Scientist: The surface our minibinder covers is a patch of strand, loop and helix, rich in lysine and arginine, on a glutaredoxin domain-containing protein from Flavobacteriales.

The target is: MKHIPKIKLYGTKTCHKTNYYKTFLDEKKLPYQFLDVLENENHADELRNLYTNKKLNFPTIIIGNKKLRNPREAELHKWFEKLIHS

The starting binder is: DDEFYMNLTDDEIDGIGDENFADDAADMSLRQLRRYLRYFKRRLRRAKRKKVRRALRRMIRILRRAIRRKARQ

In silico complex, binder last:
Amino acid sequence: MKHIPKIKLYGTKTCHKTNYYKTFLDEKKLPYQFLDVLENENHADELRNLYTNKKLNFPTIIIGNKKLRNPREAELHKWFEKLIHS
Amino acid sequence: DDEFYMNLTDDEIDGIGDENFADDAADMSLRQLRRYLRYFKRRLRRAKRKKVRRALRRMIRILRRAIRRKARQ
Repeated sequence: MKHIPKIKLYGTKTCHKTNYYKTFLDEKKLPYQFLDVLENENHADELRNLYTNKKLNFPTIIIGNKKLRNPREAELHKWFEKLIHS
Repeated sequence: DDEFYMNLTDDEIDGIGDENFADDAADMSLRQLRRYLRYFKRRLRRAKRKKVRRALRRMIRILRRAIRRKARQ
């Protein structure tokens, strides 16, 4: 049975990289929670707390327990391949 | 995953971001770090492409830093 981990995308609505990741997820038909860090300070604080430097490292994709800040295309694809396929 | 980075092609190695790899290395045990270091040193000896060699040297550098940090604890 295929297990699909929970996916979160921290970003902004006008960020080109955020929109690239949205398209990537939409094309794979993967449900995700979009967390806007400009519209919601709680989401911004959540993102800062993911990293020891406390910087607003967006976009960030969370796949289950795996976090990827500003991932390059190859590492994004490889981690999705690993974590979405059983 | 203990073996994620050992299952990458040369092109995939070149595509790994330093910041994400450093984040992963920071969470690895000393045993895991040393295992990866041996693996990447071995792979570097066999790599011929300039881009791949540069990527492997960067990954080795990150692993050595993480090992030094953990050895101080």

Colleague: All structures and binding outcomes here are computed, not measured. Initially, the binder's opening loop lies against target E75, K78, W79 and K82, while its first helix meets target K66, L68, R69 and E75.

Scientist: What does the substitution I16->E, in that loop, do to binding?

Colleague: It greatly weakens predicted binding. The isoleucine rests against target E75, whereas the variant has no reliable placement. Glutamate may be repelled by that acidic neighbor.

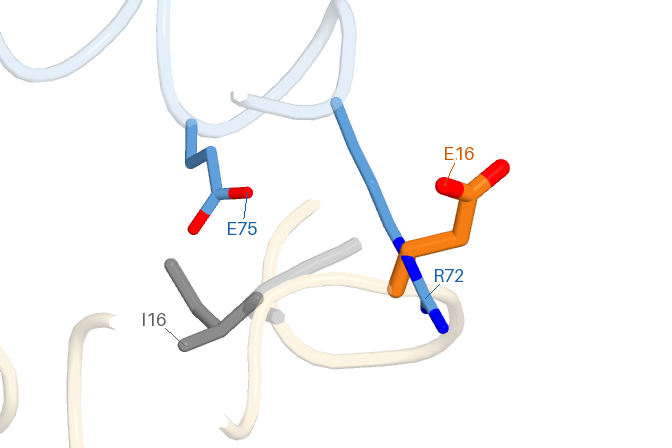
I16->E near target R72 and E75, with the old side chain gray, the new one orange and target residues blue. The close-ups each come from a single predicted structure, whose polar contacts are dashed; a bond that most other predictions lack is treated as absent in the text.

Scientist: Would I16->S make a stronger or a weaker candidate?

Colleague: Weaker, the prediction suggests. Serine contacts and hydrogen-bonds to target R72, which apparently does not make up for the lost packing against target E75.

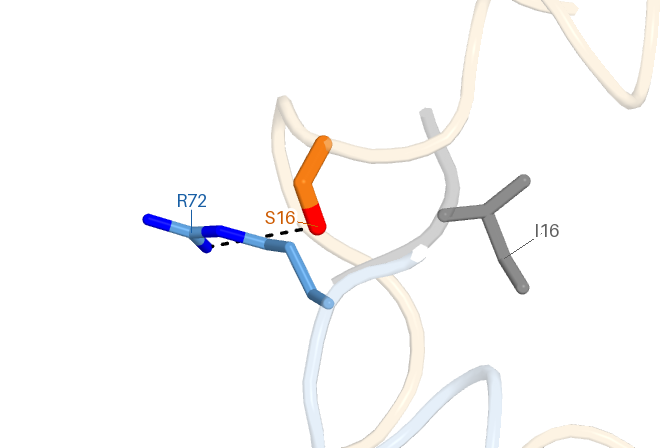
I16->S beside target R72.

Scientist: Does the loop variant D14->E hold the target more tightly?

Colleague: Seemingly not; its predicted grip stays similar. Either acid only grazes target R72, so the extra length appears to add little.

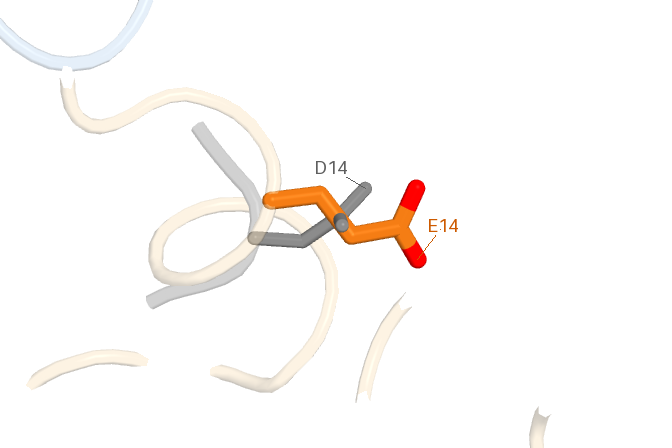
D14->E, with no target residue close enough to show.

Scientist: What does F4->R, early in the loop, do?

Colleague: It sharply weakens modelled binding. The phenylalanine lies against target K78, W79 and K82, and with arginine no dependable complex emerges. A positive charge probably sits poorly between those lysines.

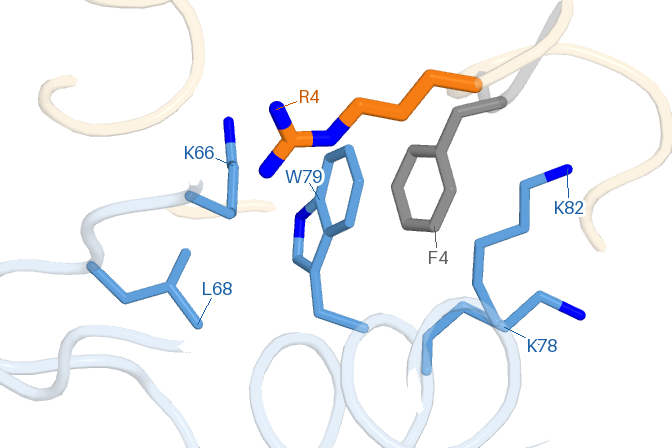
F4->R with target K66, L68, K78, W79 and K82.

Scientist: Would N20->Q, in the first helix, be stronger or weaker?

Colleague: Much weaker, by prediction. Asparagine touches target L68 and hydrogen-bonds to target E75 and the R69 backbone. Glutamine leaves the docking uncertain, perhaps because its extra carbon pushes the amide out of register.

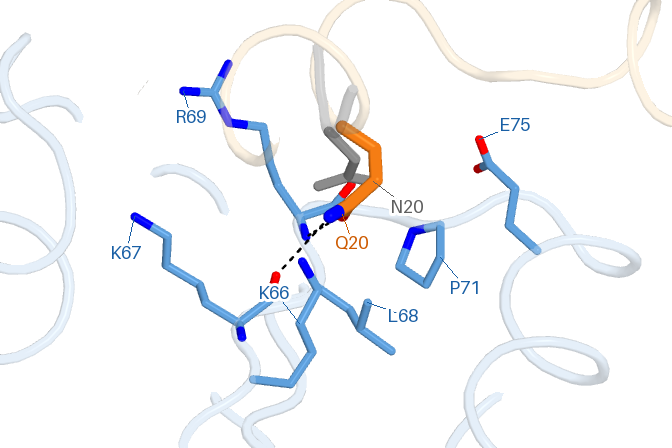
N20->Q with target K66, K67, L68, R69, P71 and E75.

Scientist: Does G15->L, in the loop, tighten the hold?

Colleague: Seemingly not; the predicted grip loosens greatly. Glycine just brushes target R72, A74 and E75. The leucine variant finds no convincing fit, possibly because its bulk crowds the site or reshapes the loop.

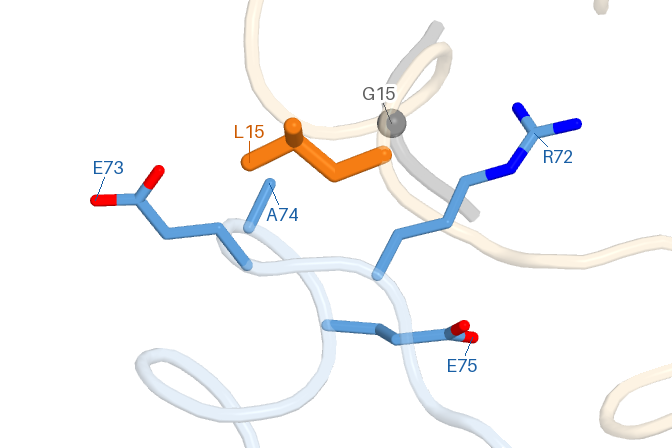
G15->L near target R72, E73, A74 and E75.

Scientist: What does F4->W do to binding?

Colleague: It is predicted to weaken it severely. The packing against target K78, W79 and K82 gives way to an uncertain arrangement. Tryptophan is also aromatic, but may be the wrong size or shape here.

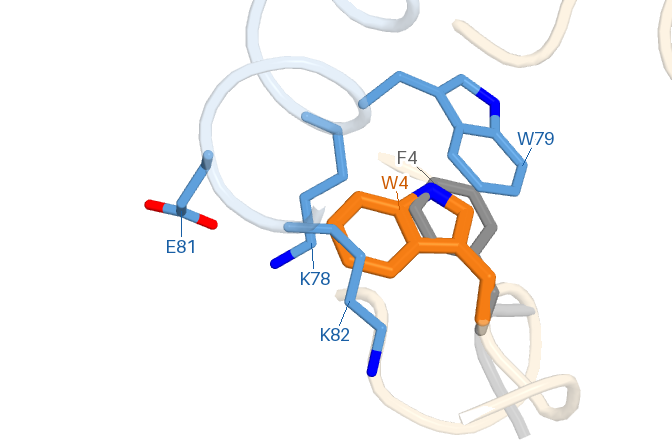
F4->W with target K78, W79, E81 and K82.

Scientist: Would L30->R, in the second helix, be stronger or weaker?

Colleague: Neither; it is predicted to be about equivalent. Neither side chain keeps a consistent contact with the target, which likely explains why the charge is tolerated.

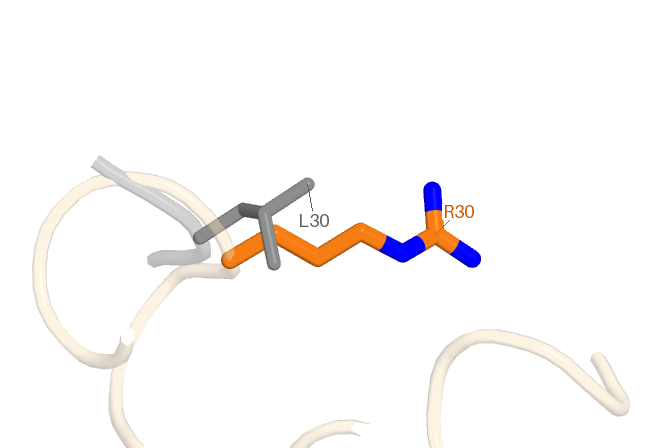
L30->R, with no target residue near enough to draw.

Scientist: Does E19->Q, in the first helix, hold on more tightly?

Colleague: Apparently not; the modelled grip hardly changes. Both side chains lean on target R69, suggesting that this contact does not need a negative charge.

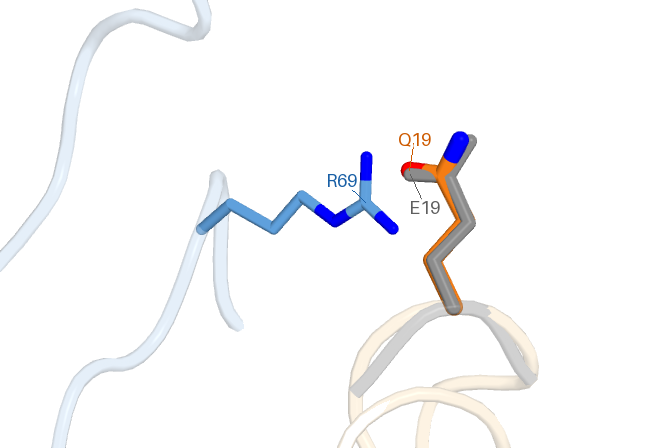
E19->Q beside target R69.

Scientist: How does N20->L affect binding?

Colleague: Predicted binding falls steeply, with no trustworthy placement. Leucine is near asparagine in size, but its side chain cannot hydrogen-bond to target E75 or the R69 backbone, a plausible cause.

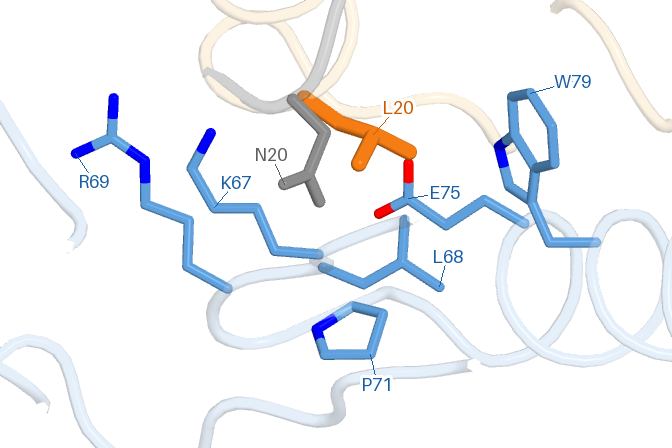
N20->L with target K67, L68, R69, P71, E75 and W79.

Scientist: Would I16->R be a stronger or a weaker candidate?

Colleague: Far weaker, as computed. Isoleucine's contact with target E75 has no clear replacement, since the binder's position becomes uncertain. Arginine could pair with that glutamate in principle, but nearby target R72 may repel it.

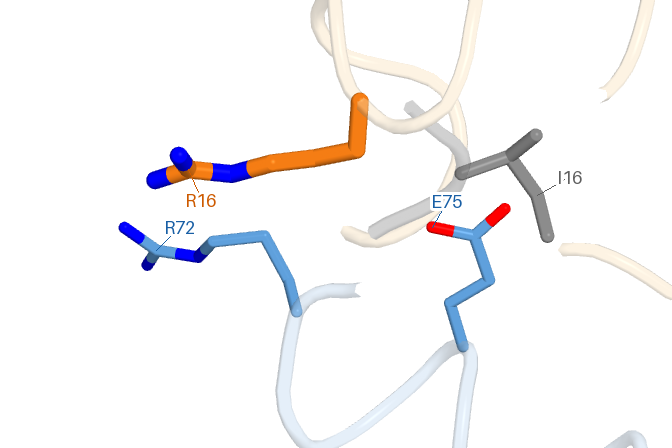
I16->R near target R72 and E75.

Scientist: Does the F4->A variant grip more tightly?

Colleague: Seemingly not; its expected grip is far looser, and its docking unresolved. Alanine removes the ring that meets target K78, W79 and K82. Taken with arginine and tryptophan, this suggests a specific fit for phenylalanine.

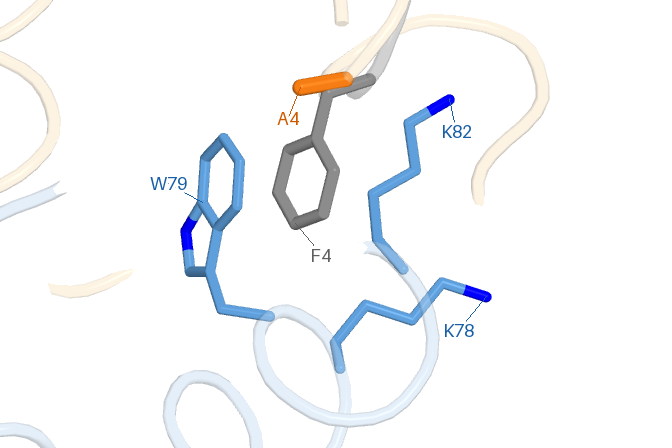
F4->A with target K78, W79 and K82.

Scientist: The running best is still the starting design. What does L8->Y, in the loop, do?

Colleague: It greatly strengthens predicted binding, and this variant becomes the running best. Leucine touches target K78, while tyrosine also reaches A74 and E75, its broad ring plausibly covering that helix better.

Elsewhere, binder N7 gains a backbone hydrogen bond to target K78, binder D14 a salt bridge with target R72, and binder G15 a backbone-to-backbone hydrogen bond with target E75. Binder E12 and I16 stop packing against target K78 and E75, respectively. Part of the gain may therefore come from the loop resettling.

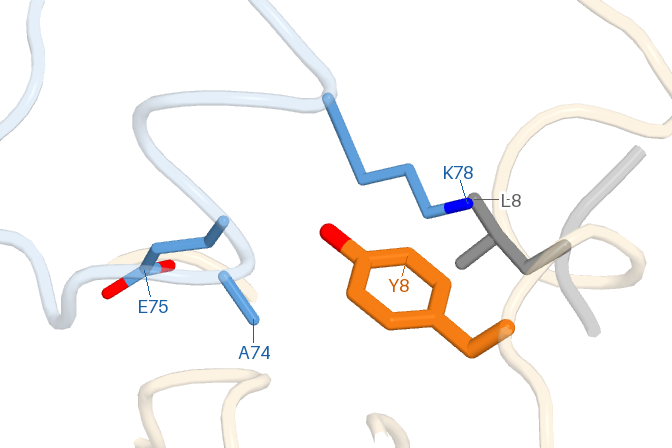
L8->Y with target A74, E75 and K78.

Scientist: With tyrosine carried forward, would I16->R be stronger or weaker?

Colleague: Again much weaker in the prediction. Isoleucine now only skims target R72 and E75, yet arginine leaves no reliable complex. Such light contacts do not explain so large a loss.

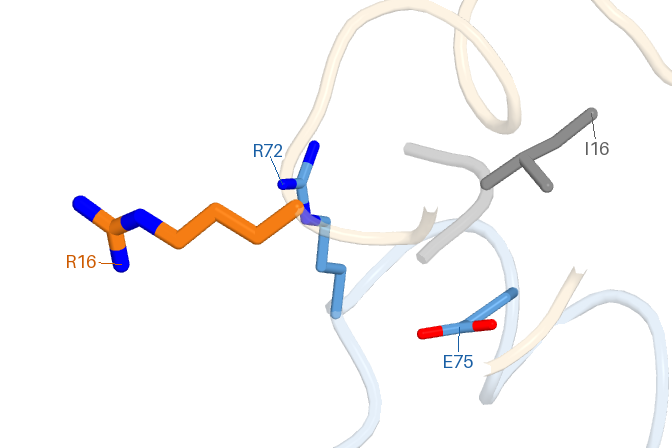
I16->R in the tyrosine-bearing binder, near target R72 and E75.

Scientist: Does N20->I give a tighter hold?

Colleague: Seemingly not; the modelled hold loosens greatly. Isoleucine sits against target L68, P71 and E75 but lacks asparagine's hydrogen bonds. Binder E19 gains a hydrogen bond to target N70, but binder D14 loses its bridge to target R72, and target E75 loses its packing with binder Y8 and its backbone bond with binder G15. Nonpolar packing seems a poor replacement for this polar anchor.

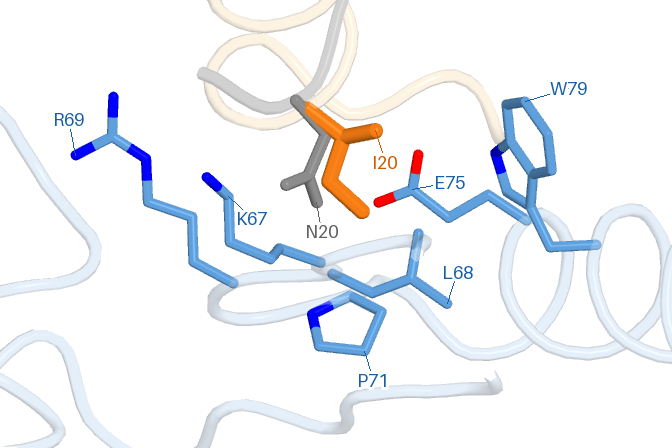
N20->I with target K67, L68, R69, P71, E75 and W79.

Scientist: What does G15->D do to binding?

Colleague: It strengthens predicted binding, so this trial supplies the new running best. Glycine's backbone bond to target E75 goes, but aspartate nestles against target R72 and A74, forming a salt bridge with the former and a hydrogen bond to the latter's backbone. Leucine's side chain can make neither bond, which may explain their different outcomes.

Binder E12 and N20 also gain packing against target A74 and R69, respectively. Binder D23 shifts its salt bridge from target R69 to K67, and binder R58 no longer sits near the like charge of target R72.

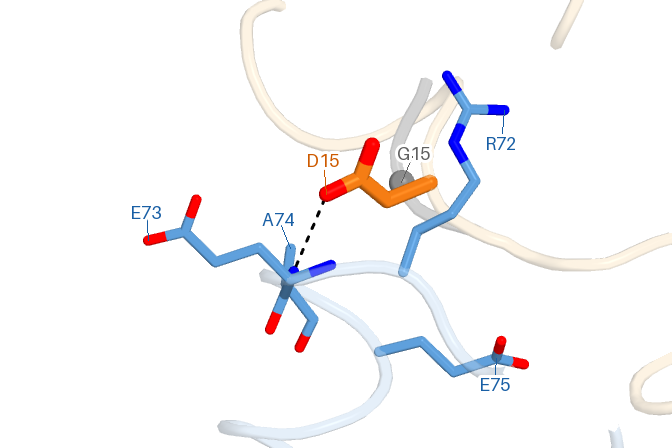
G15->D near target R72, E73, A74 and E75.

Scientist: On that design, would D23->K, in the first helix, be stronger or weaker?

Colleague: Far weaker, the prediction indicates, with no settled binding arrangement. Reversing the charge probably turns the salt bridge with target K67 into repulsion.

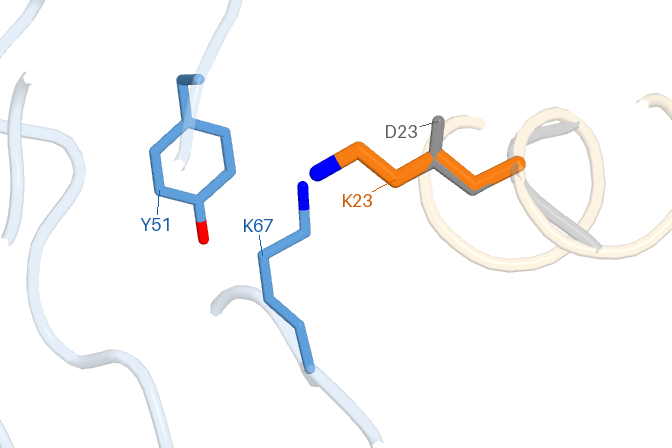
D23->K near target Y51 and K67.

Scientist: Which design is best overall?

Colleague: The one carrying L8->Y and G15->D, which has a confidently modelled interface and is predicted to bind far better than the start.

Its sequence is: DDEFYMNYTDDEIDDIGDENFADDAADMSLRQLRRYLRYFKRRLRRAKRKKVRRALRRMIRILRRAIRRKARQ

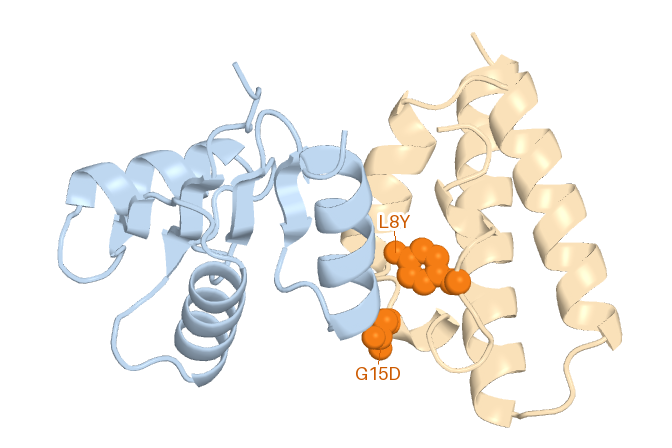
The final complex, with the target pale blue, the binder pale orange and the side chains from L8->Y and G15->D as orange spheres.

Scientist: What does this target want from a binder?

Colleague: The predictions favor aromatic rings along the target helix: phenylalanine at binder position 4 against target K78, W79 and K82, and tyrosine at 8 across target A74, E75 and K78. They favor asparagine at binder position 20, linking target E75 and the R69 backbone. Acids complement the basic surface, with binder E12 facing target K78, binder D14 and D15 facing target R72, and binder D23 and D24 facing target K67 and K66, though binder positions 12 and 24 are untested.

On the binder, the predictions tolerate D14->E, E19->Q and L30->R, and prefer isoleucine at 16 to serine, glutamate or arginine. They argue against resizing or replacing the ring at 4, putting leucine at 15, using a longer amide or a nonpolar side chain at 20, and reversing the charge at 23.